User: The target is a MazG-like nucleotide pyrophosphohydrolase family protein from the Rhizobium/Agrobacterium group.

Target sequence: MSTTTNFIAELVRAANKIDRLTTVEKYRLLERAAYTIRDMEAQLGNAIDQKAHRIAGELLTLTEMVMDGGYNVLVAQGMLEGADAIRRLRILADKKLN

Starting minibinder: MTTSELREAIRRWLHAAGLPELVDRRRRLREELARAGGAADPELRRELEETERQIRRRGRKVERALASGDPDADIDDLV

Computed backbone of the complex, before any changes:
């Protein structure tokens, strides 16, 4: 299981148990998701998936919002969006080896 | 409503609420206060408190739009 695949699963598990996460845990996962997307974009080309690009920026906004507490439904949805974006970018990275 | 429609609506709602700009402003104000040692300028503390109130107010609007399940919900709510 790759490090990326493990992180995708971590985001999904975190979203499913959002009420059990601390503010610091939410903050760190959202931030990691955003920068994982940014790093993958840098390797693949920034225009490769514009939806993923927008999600990364919004995850950073959510990262700052969670510091006030609350927003669990919105943050859980953001984690799922992040996981989906990372999964899509990983598939593209695997295909780009042609 | 599809997952894809919901994700696009969340993007629109966050931007319509001005949240990216507000959280950036909060970060800058917090950095400025940290450099000043925390007791420096009462105006900076007041500005930070106002910014934090706006983030909470507008964040709740986005949460209500999300809870509505309607991707076309109008976040530009003046009430």
């Amino acid at each position: 299981m790759s490090t990326t695949t493990n992180f995708i699963a971590e985001l999904v598990r975190a979203a499913n148990k959002i009420d059990r996460l601390t503010t610091v845990e939410k903050y760190r996962l959202l931030e990691r998701a955003a920068y994982t997307i940014r790093d993958m974009e840098a390797q693949l080309g920034n225009a490769i998936d514009q939806k993923a690009h927008r999600i990364a920026g919004e995850l950073l906004t959510l990262t700052e919002m969670v510091m006030d507490g609350g927003y669990n439904v919105l943050v859980a949805q953001g984690m799922l969006e992040g996981a989906d974006a990372i999964r899509r970018l990983r598939i593209l990275a695997d295909k780009k080896l042609n | 409503m599809t997952t894809s429609e919901l994700r696009e609506a969340i993007r629109r709602w966050l931007h319509a609420a001005g949240l990216p700009e507000l959280v950036d402003r909060r970060r800058r104000l917090r950095e400025e206060l940290a450099r000043a040692g925390g007791a420096a300028d009462p105006e900076l503390r007041r500005e930070l408190e106002e910014t934090e109130r706006q983030i909470r107010r507008r964040g709740r609007k986005v949460e209500r739009a999300l809870a509505s399940g309607d991707p076309d919900a109008d976040i530009d709510d003046l009430v």

Model: All structures here, and all verdicts on whether binding rises, falls or holds, are computed rather than measured.

User: The binder's Gly59 grazes the target's Met65 and Tyr71. With phenylalanine in its place, does the binder bind more or less avidly?

Model: Less avidly, by prediction. No reliable bound arrangement emerges, perhaps because the ring has no room where the binder's third helix approaches the target.

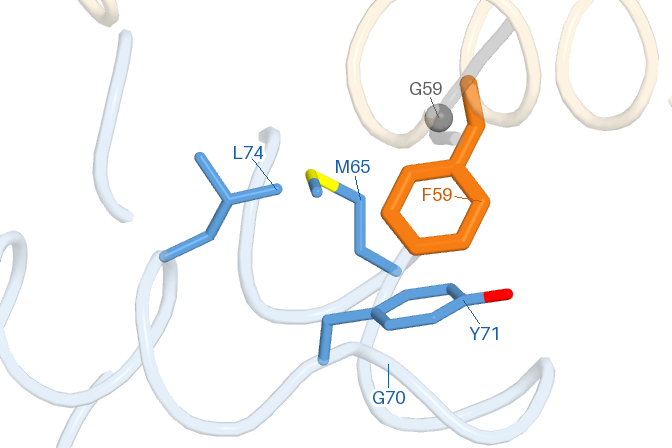
Phenylalanine (orange) in place of Gly59 (gray), with the target's Met65, Gly70, Tyr71 and Leu74 (blue). Each close-up shows one of several predicted models, with close polar atoms joined by dashes; the text counts only contacts that most of the models share.

User: Say we put alanine in place of Arg60, which only brushes the target's Tyr71. Gain, loss, or no real change?

Model: A predicted gain, and this variant becomes the baseline. Alanine hardly reaches Tyr71 either, so the benefit may be indirect. Among other shifts, the binder's His15 gains a hydrogen bond to the target's Glu58.

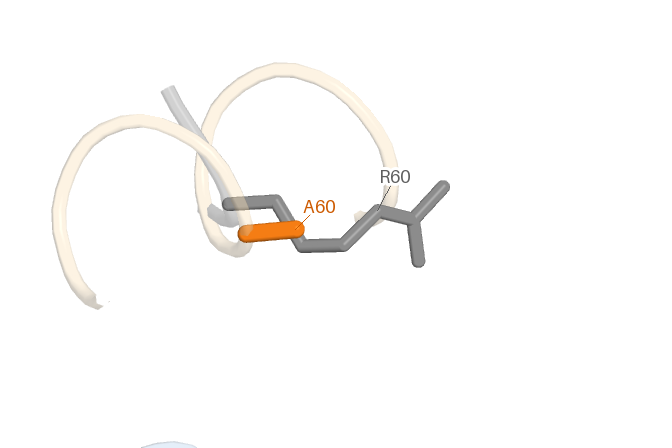
Alanine in place of Arg60, with no target residue near enough to show.

User: The binder's Pro20 rests against the target's Thr61. Is binding better with alanine there, or not?

Model: No, it is predicted to be worse. Alanine scarcely reaches Thr61, and the binder's Ile10 and Leu14 lose contacts too. The proline ring may help seat the second helix.

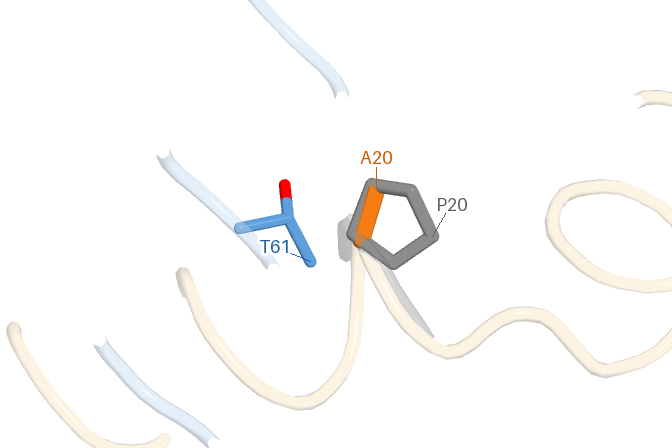
Alanine in place of Pro20, with the target's Thr61.

User: The binder's Arg7 touches the target's Glu81 and forms a salt bridge with Asp84, but lies near the like-charged Arg87. Does binding survive phenylalanine in its place?

Model: Yes, about intact in the prediction, and the baseline stays. The ring meets the target's Ile55, Glu58, Gln77, Gly78 and Glu81, which may just offset the lost salt bridge.

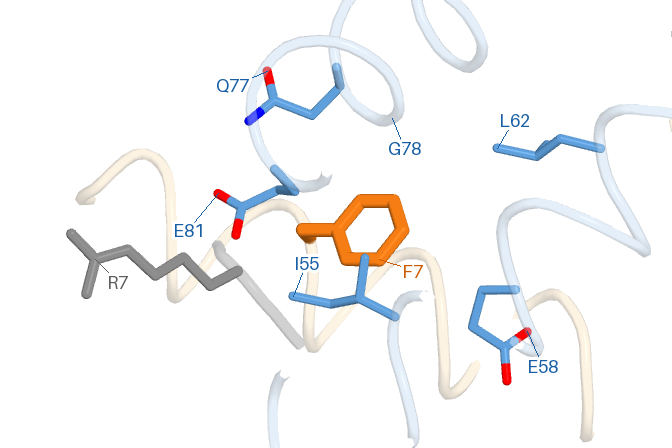
Phenylalanine in place of Arg7, with the old binder overlaid on the new pose and the target's Ile55, Glu58, Gln77 and Glu81.

User: On this baseline, Gly59 still grazes the target's Met65 and Tyr71. Is binding enhanced by phenylalanine in its place?

Model: No, predicted binding is greatly diminished. Again no dependable complex emerges, consistent with crowding.

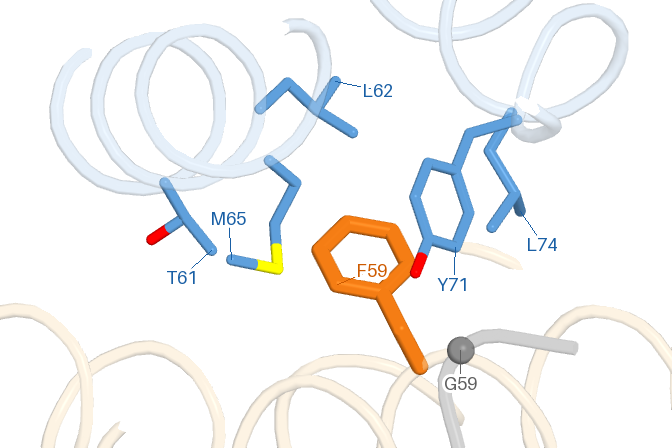
Phenylalanine in place of Gly59, with the target's Thr61, Leu62, Met65, Tyr71 and Leu74.

User: Imagine proline in place of Arg26, which hydrogen-bonds to the target's Glu64 backbone and forms a salt bridge with Asp68. How would affinity compare?

Model: Far lower expected affinity, with no trustworthy placement on the target. Proline cannot make either of arginine's bonds and probably distorts the second helix as well.

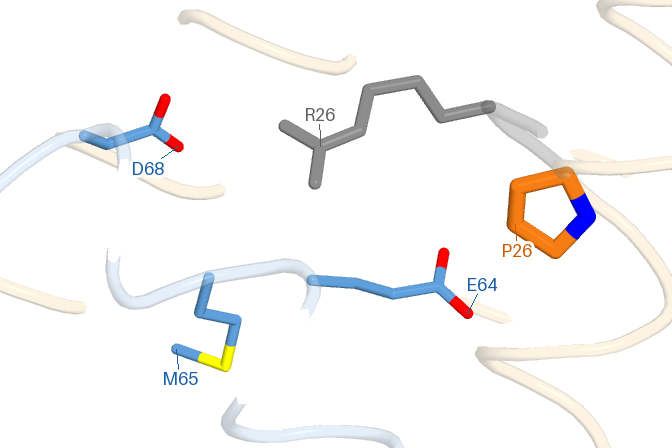
Proline in place of Arg26, overlaid on the earlier pose, with the target's Glu64, Met65 and Asp68.

User: With isoleucine in place of Gly59, beside the target's Met65 and Tyr71, does the binder bind more or less avidly?

Model: Much less avidly, the prediction suggests, and the bound arrangement is uncertain. A branched side chain seems no easier to accommodate than a ring.

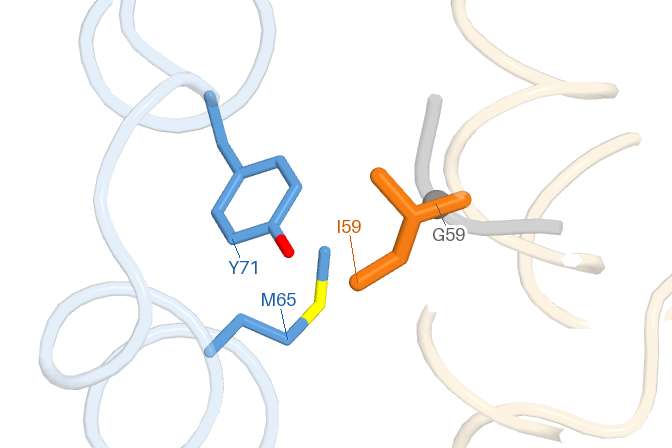
Isoleucine in place of Gly59, with the target's Met65 and Tyr71.

User: Say we put methionine in place of Val62, which sits against the target's Leu74. Gain, loss, or no real change?

Model: A computed loss. Methionine still meets Leu74, but the binder's Arg7 and His15 lose their bonds to the target's Asp84 and Glu58, respectively. The longer side chain may nudge the binder out of position.

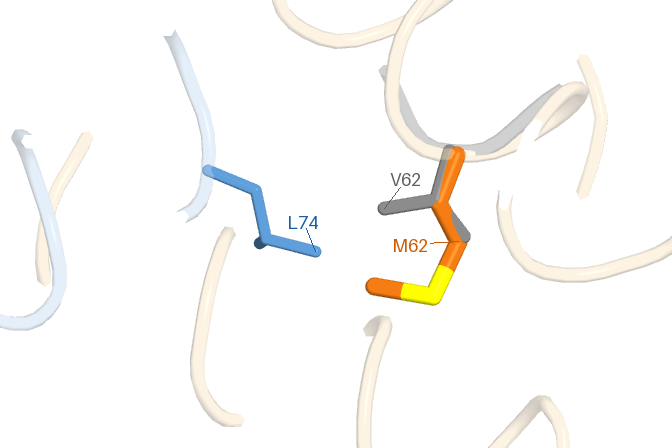
Methionine in place of Val62, with the target's Leu74.

User: Is binding better with tryptophan in place of Arg7, which contacts the target's Glu81 and Asp84?

Model: Yes, far better by prediction, and this becomes the baseline. Tryptophan lies against the target's Glu58, Leu62, Gln77, Gly78 and Glu81 and hydrogen-bonds to Glu58, while the binder's Leu14 shifts onto the target's Leu62 and Met65. Since phenylalanine only breaks even, the larger ring and its hydrogen-bond donor probably matter more than removing the charge.

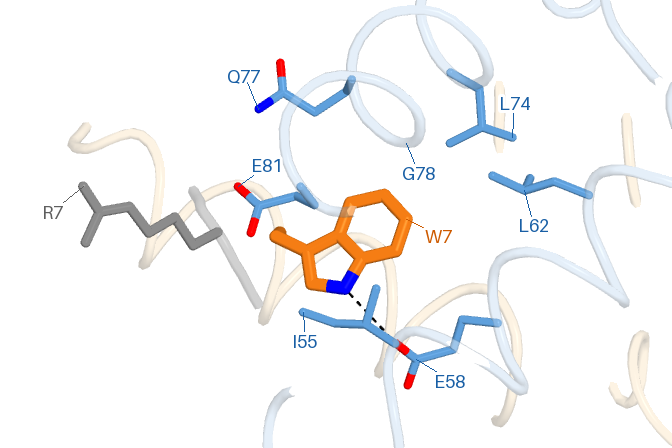
Tryptophan in place of Arg7, with the old binder overlaid on the new pose and the target's Glu58, Leu62, Gln77, Gly78 and Glu81.

User: The binder's Arg27 just skims the target's Glu64. Does binding survive leucine in its place?

Model: Yes, modelled binding is about the same, and the edit is not kept. Leucine settles against Glu64, but a nonpolar contact with an acidic residue probably adds little.

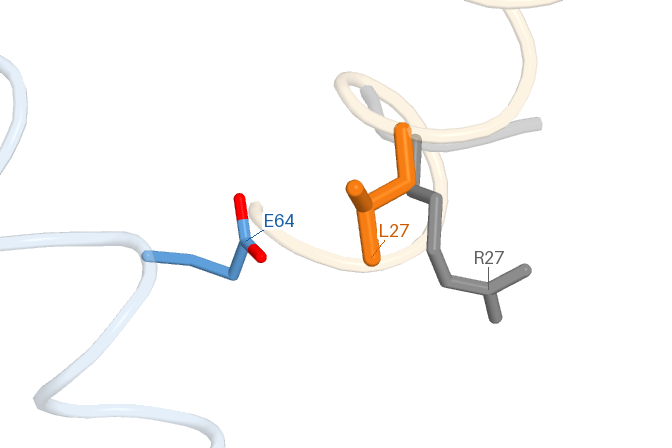
Leucine in place of Arg27, with the target's Glu64.

User: Is binding enhanced by glutamine in place of Gly59, which lightly touches the target's Met65 and Tyr71?

Model: No, it is sharply diminished in the prediction, with no convincing complex. Polar and nonpolar replacements both fare poorly, which points to size.

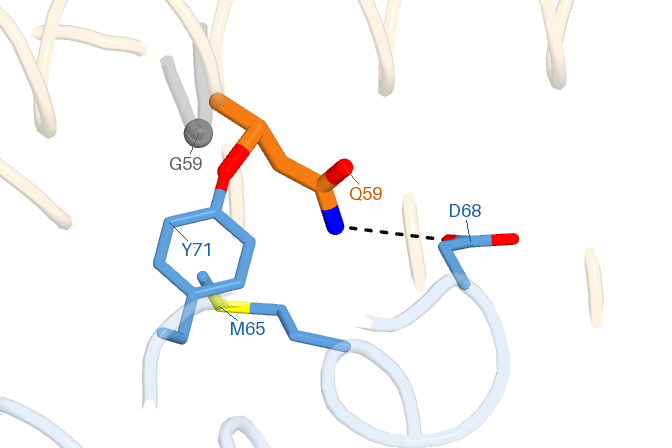
Glutamine in place of Gly59, with the target's Met65, Asp68 and Tyr71.

User: Imagine glutamine in place of Glu63, which leans on the target's Tyr71 and hydrogen-bonds to its backbone. How would affinity compare?

Model: Lower predicted affinity than the baseline. Glutamine still touches Tyr71 but bonds to the target's Gly70 backbone instead. A negative charge may better suit this loop's backbone NH groups.

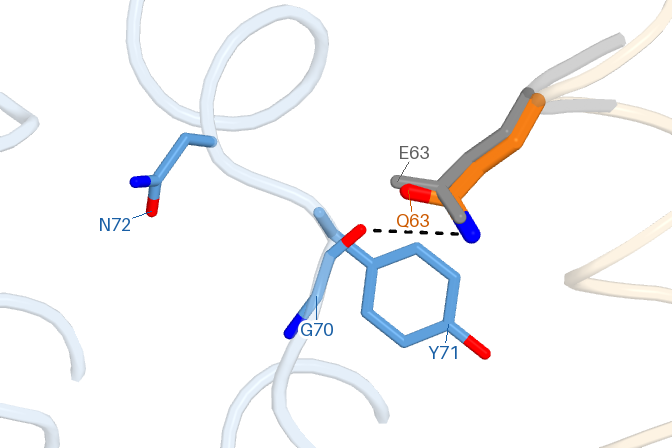
Glutamine in place of Glu63, with the target's Gly70, Tyr71 and Asn72.

User: And with lysine in place of that loop-binding Glu63, is binding more or less avid?

Model: Far less avid, as modelled. Lysine touches the target's Gly70 and Tyr71 and bonds to the Gly69 backbone, while the binder's Leu14, Pro20 and Val62 lose contacts. Its side chain cannot accept hydrogen bonds, which fits a preference for glutamate.

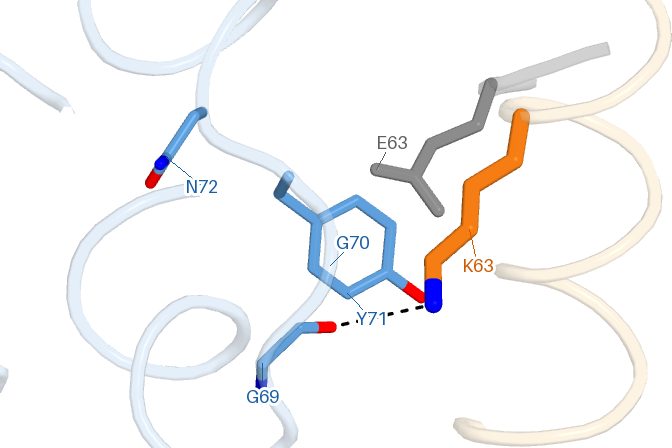
Lysine in place of Glu63, with the target's Gly69, Gly70, Tyr71 and Asn72.

User: Say we give the current baseline alanine in place of Pro20, which still rests on the target's Thr61. Gain, loss, or no real change?

Model: A predicted loss again. The Thr61 contact fades, and the binder's Leu14 leaves the target's Leu62. The ring seems to matter even with the binder's Trp7 present.

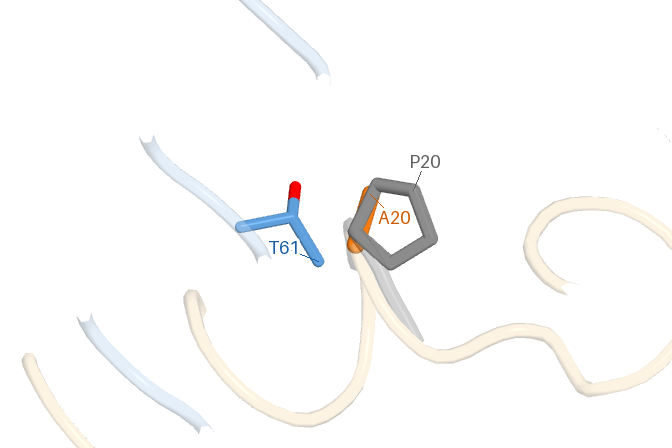
Alanine in place of Pro20, beside the target's Thr61.

User: The binder's Leu66 contacts the target's Val73 and Leu74. Is binding better with alanine there, or not?

Model: Better, by prediction, making this the baseline. Alanine keeps only the Val73 contact, but the binder's Glu63 trades its bond to the target's Tyr71 backbone for bonds to those of Asn72 and Val73. The binder's His15 also bonds to the target's Glu58. Less bulk may let the third helix settle against the loop.

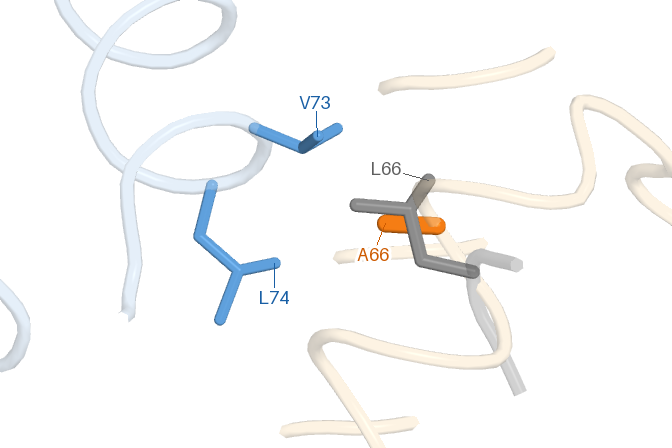
Alanine in place of Leu66, with the target's Val73 and Leu74.

User: Does binding survive glutamate in place of Ser4, which hydrogen-bonds to the target's Lys51?

Model: Yes, it is computed to be essentially unchanged, and serine stays. Glutamate forms a salt bridge with Lys51, apparently an even exchange.

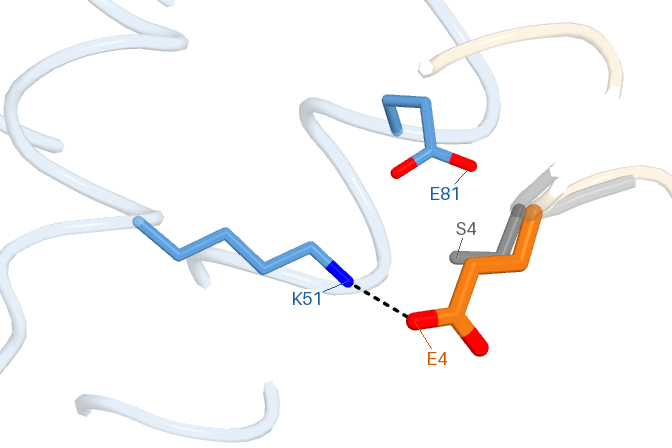
Glutamate in place of Ser4, with the target's Lys51 and Glu81.

User: Is binding enhanced by leucine in place of Pro20, against the target's Thr61?

Model: No, predicted binding falls steeply. Leucine keeps the Thr61 contact, but the binder's Val23 loses its own, and its His15 loses the bond to the target's Glu58. Taken with alanine, this suggests that proline's shape or rigidity matters beyond simple contact.

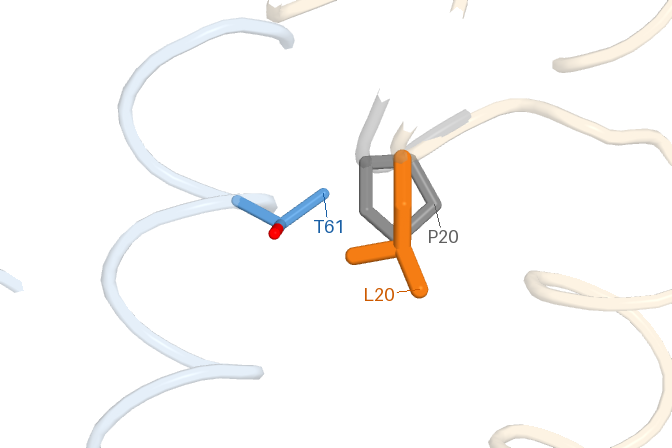
Leucine in place of Pro20, with the target's Thr61.

User: Imagine phenylalanine in place of Leu14, which nestles against the target's Leu62 and Met65. How would affinity compare?

Model: Lower expected affinity. The ring keeps both contacts and adds the target's Thr61, but the binder's Trp7, His15 and Pro20 each lose an interaction. Its bulk probably displaces its neighbours.

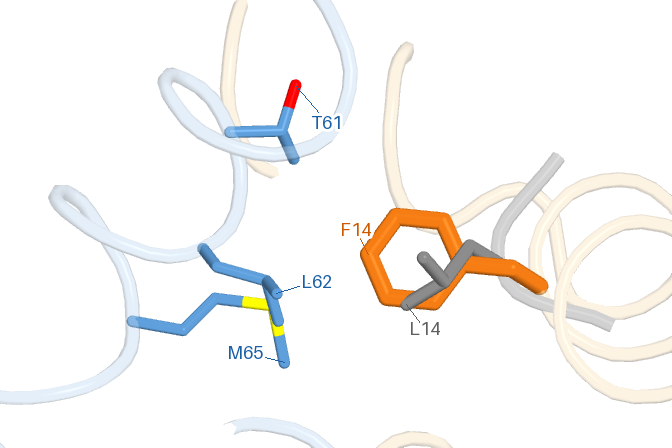
Phenylalanine in place of Leu14, with the target's Thr61, Leu62 and Met65.

User: Which design is best overall?

Model: The variant with tryptophan in place of Arg7 and alanine in place of both Arg60 and Leu66. It is predicted to bind far better than the start, with a confidently modelled interface.

Its sequence: MTTSELWEAIRRWLHAAGLPELVDRRRRLREELARAGGAADPELRRELEETERQIRRRGAKVERAAASGDPDADIDDLV

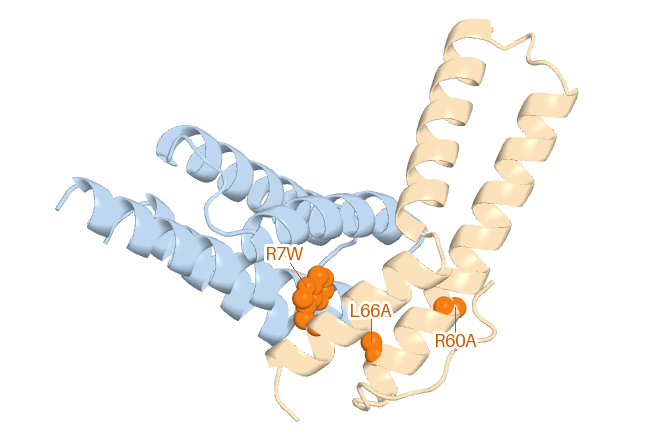
The whole final complex, with the target pale blue, the binder pale orange and side chains that differ from the start as orange spheres.

User: What does this target want from a binder?

Model: On the binder's first helix, the predictions favor tryptophan at position 7, against the target's Glu58, Leu62, Gln77, Gly78 and Glu81, and leucine at 14, against the target's Leu62 and Met65. On the second, they favor Pro20 on the target's Thr61 and Arg26 reaching the target's Glu64 and Asp68, though proline is the only alternative tried at 26. On the third, they favor glycine at 59, small alanines at 60 and 66, compact valine at 62 against the target's Leu74, and glutamate at 63 to bond with the target's backbone from Asn72 to Leu74.

They disfavor added bulk at binder positions 14, 59 and 62, replacing Pro20, introducing proline at 26, and neutralizing or especially reversing the charge at 63. New contacts from positions 4 and 27 make little predicted difference.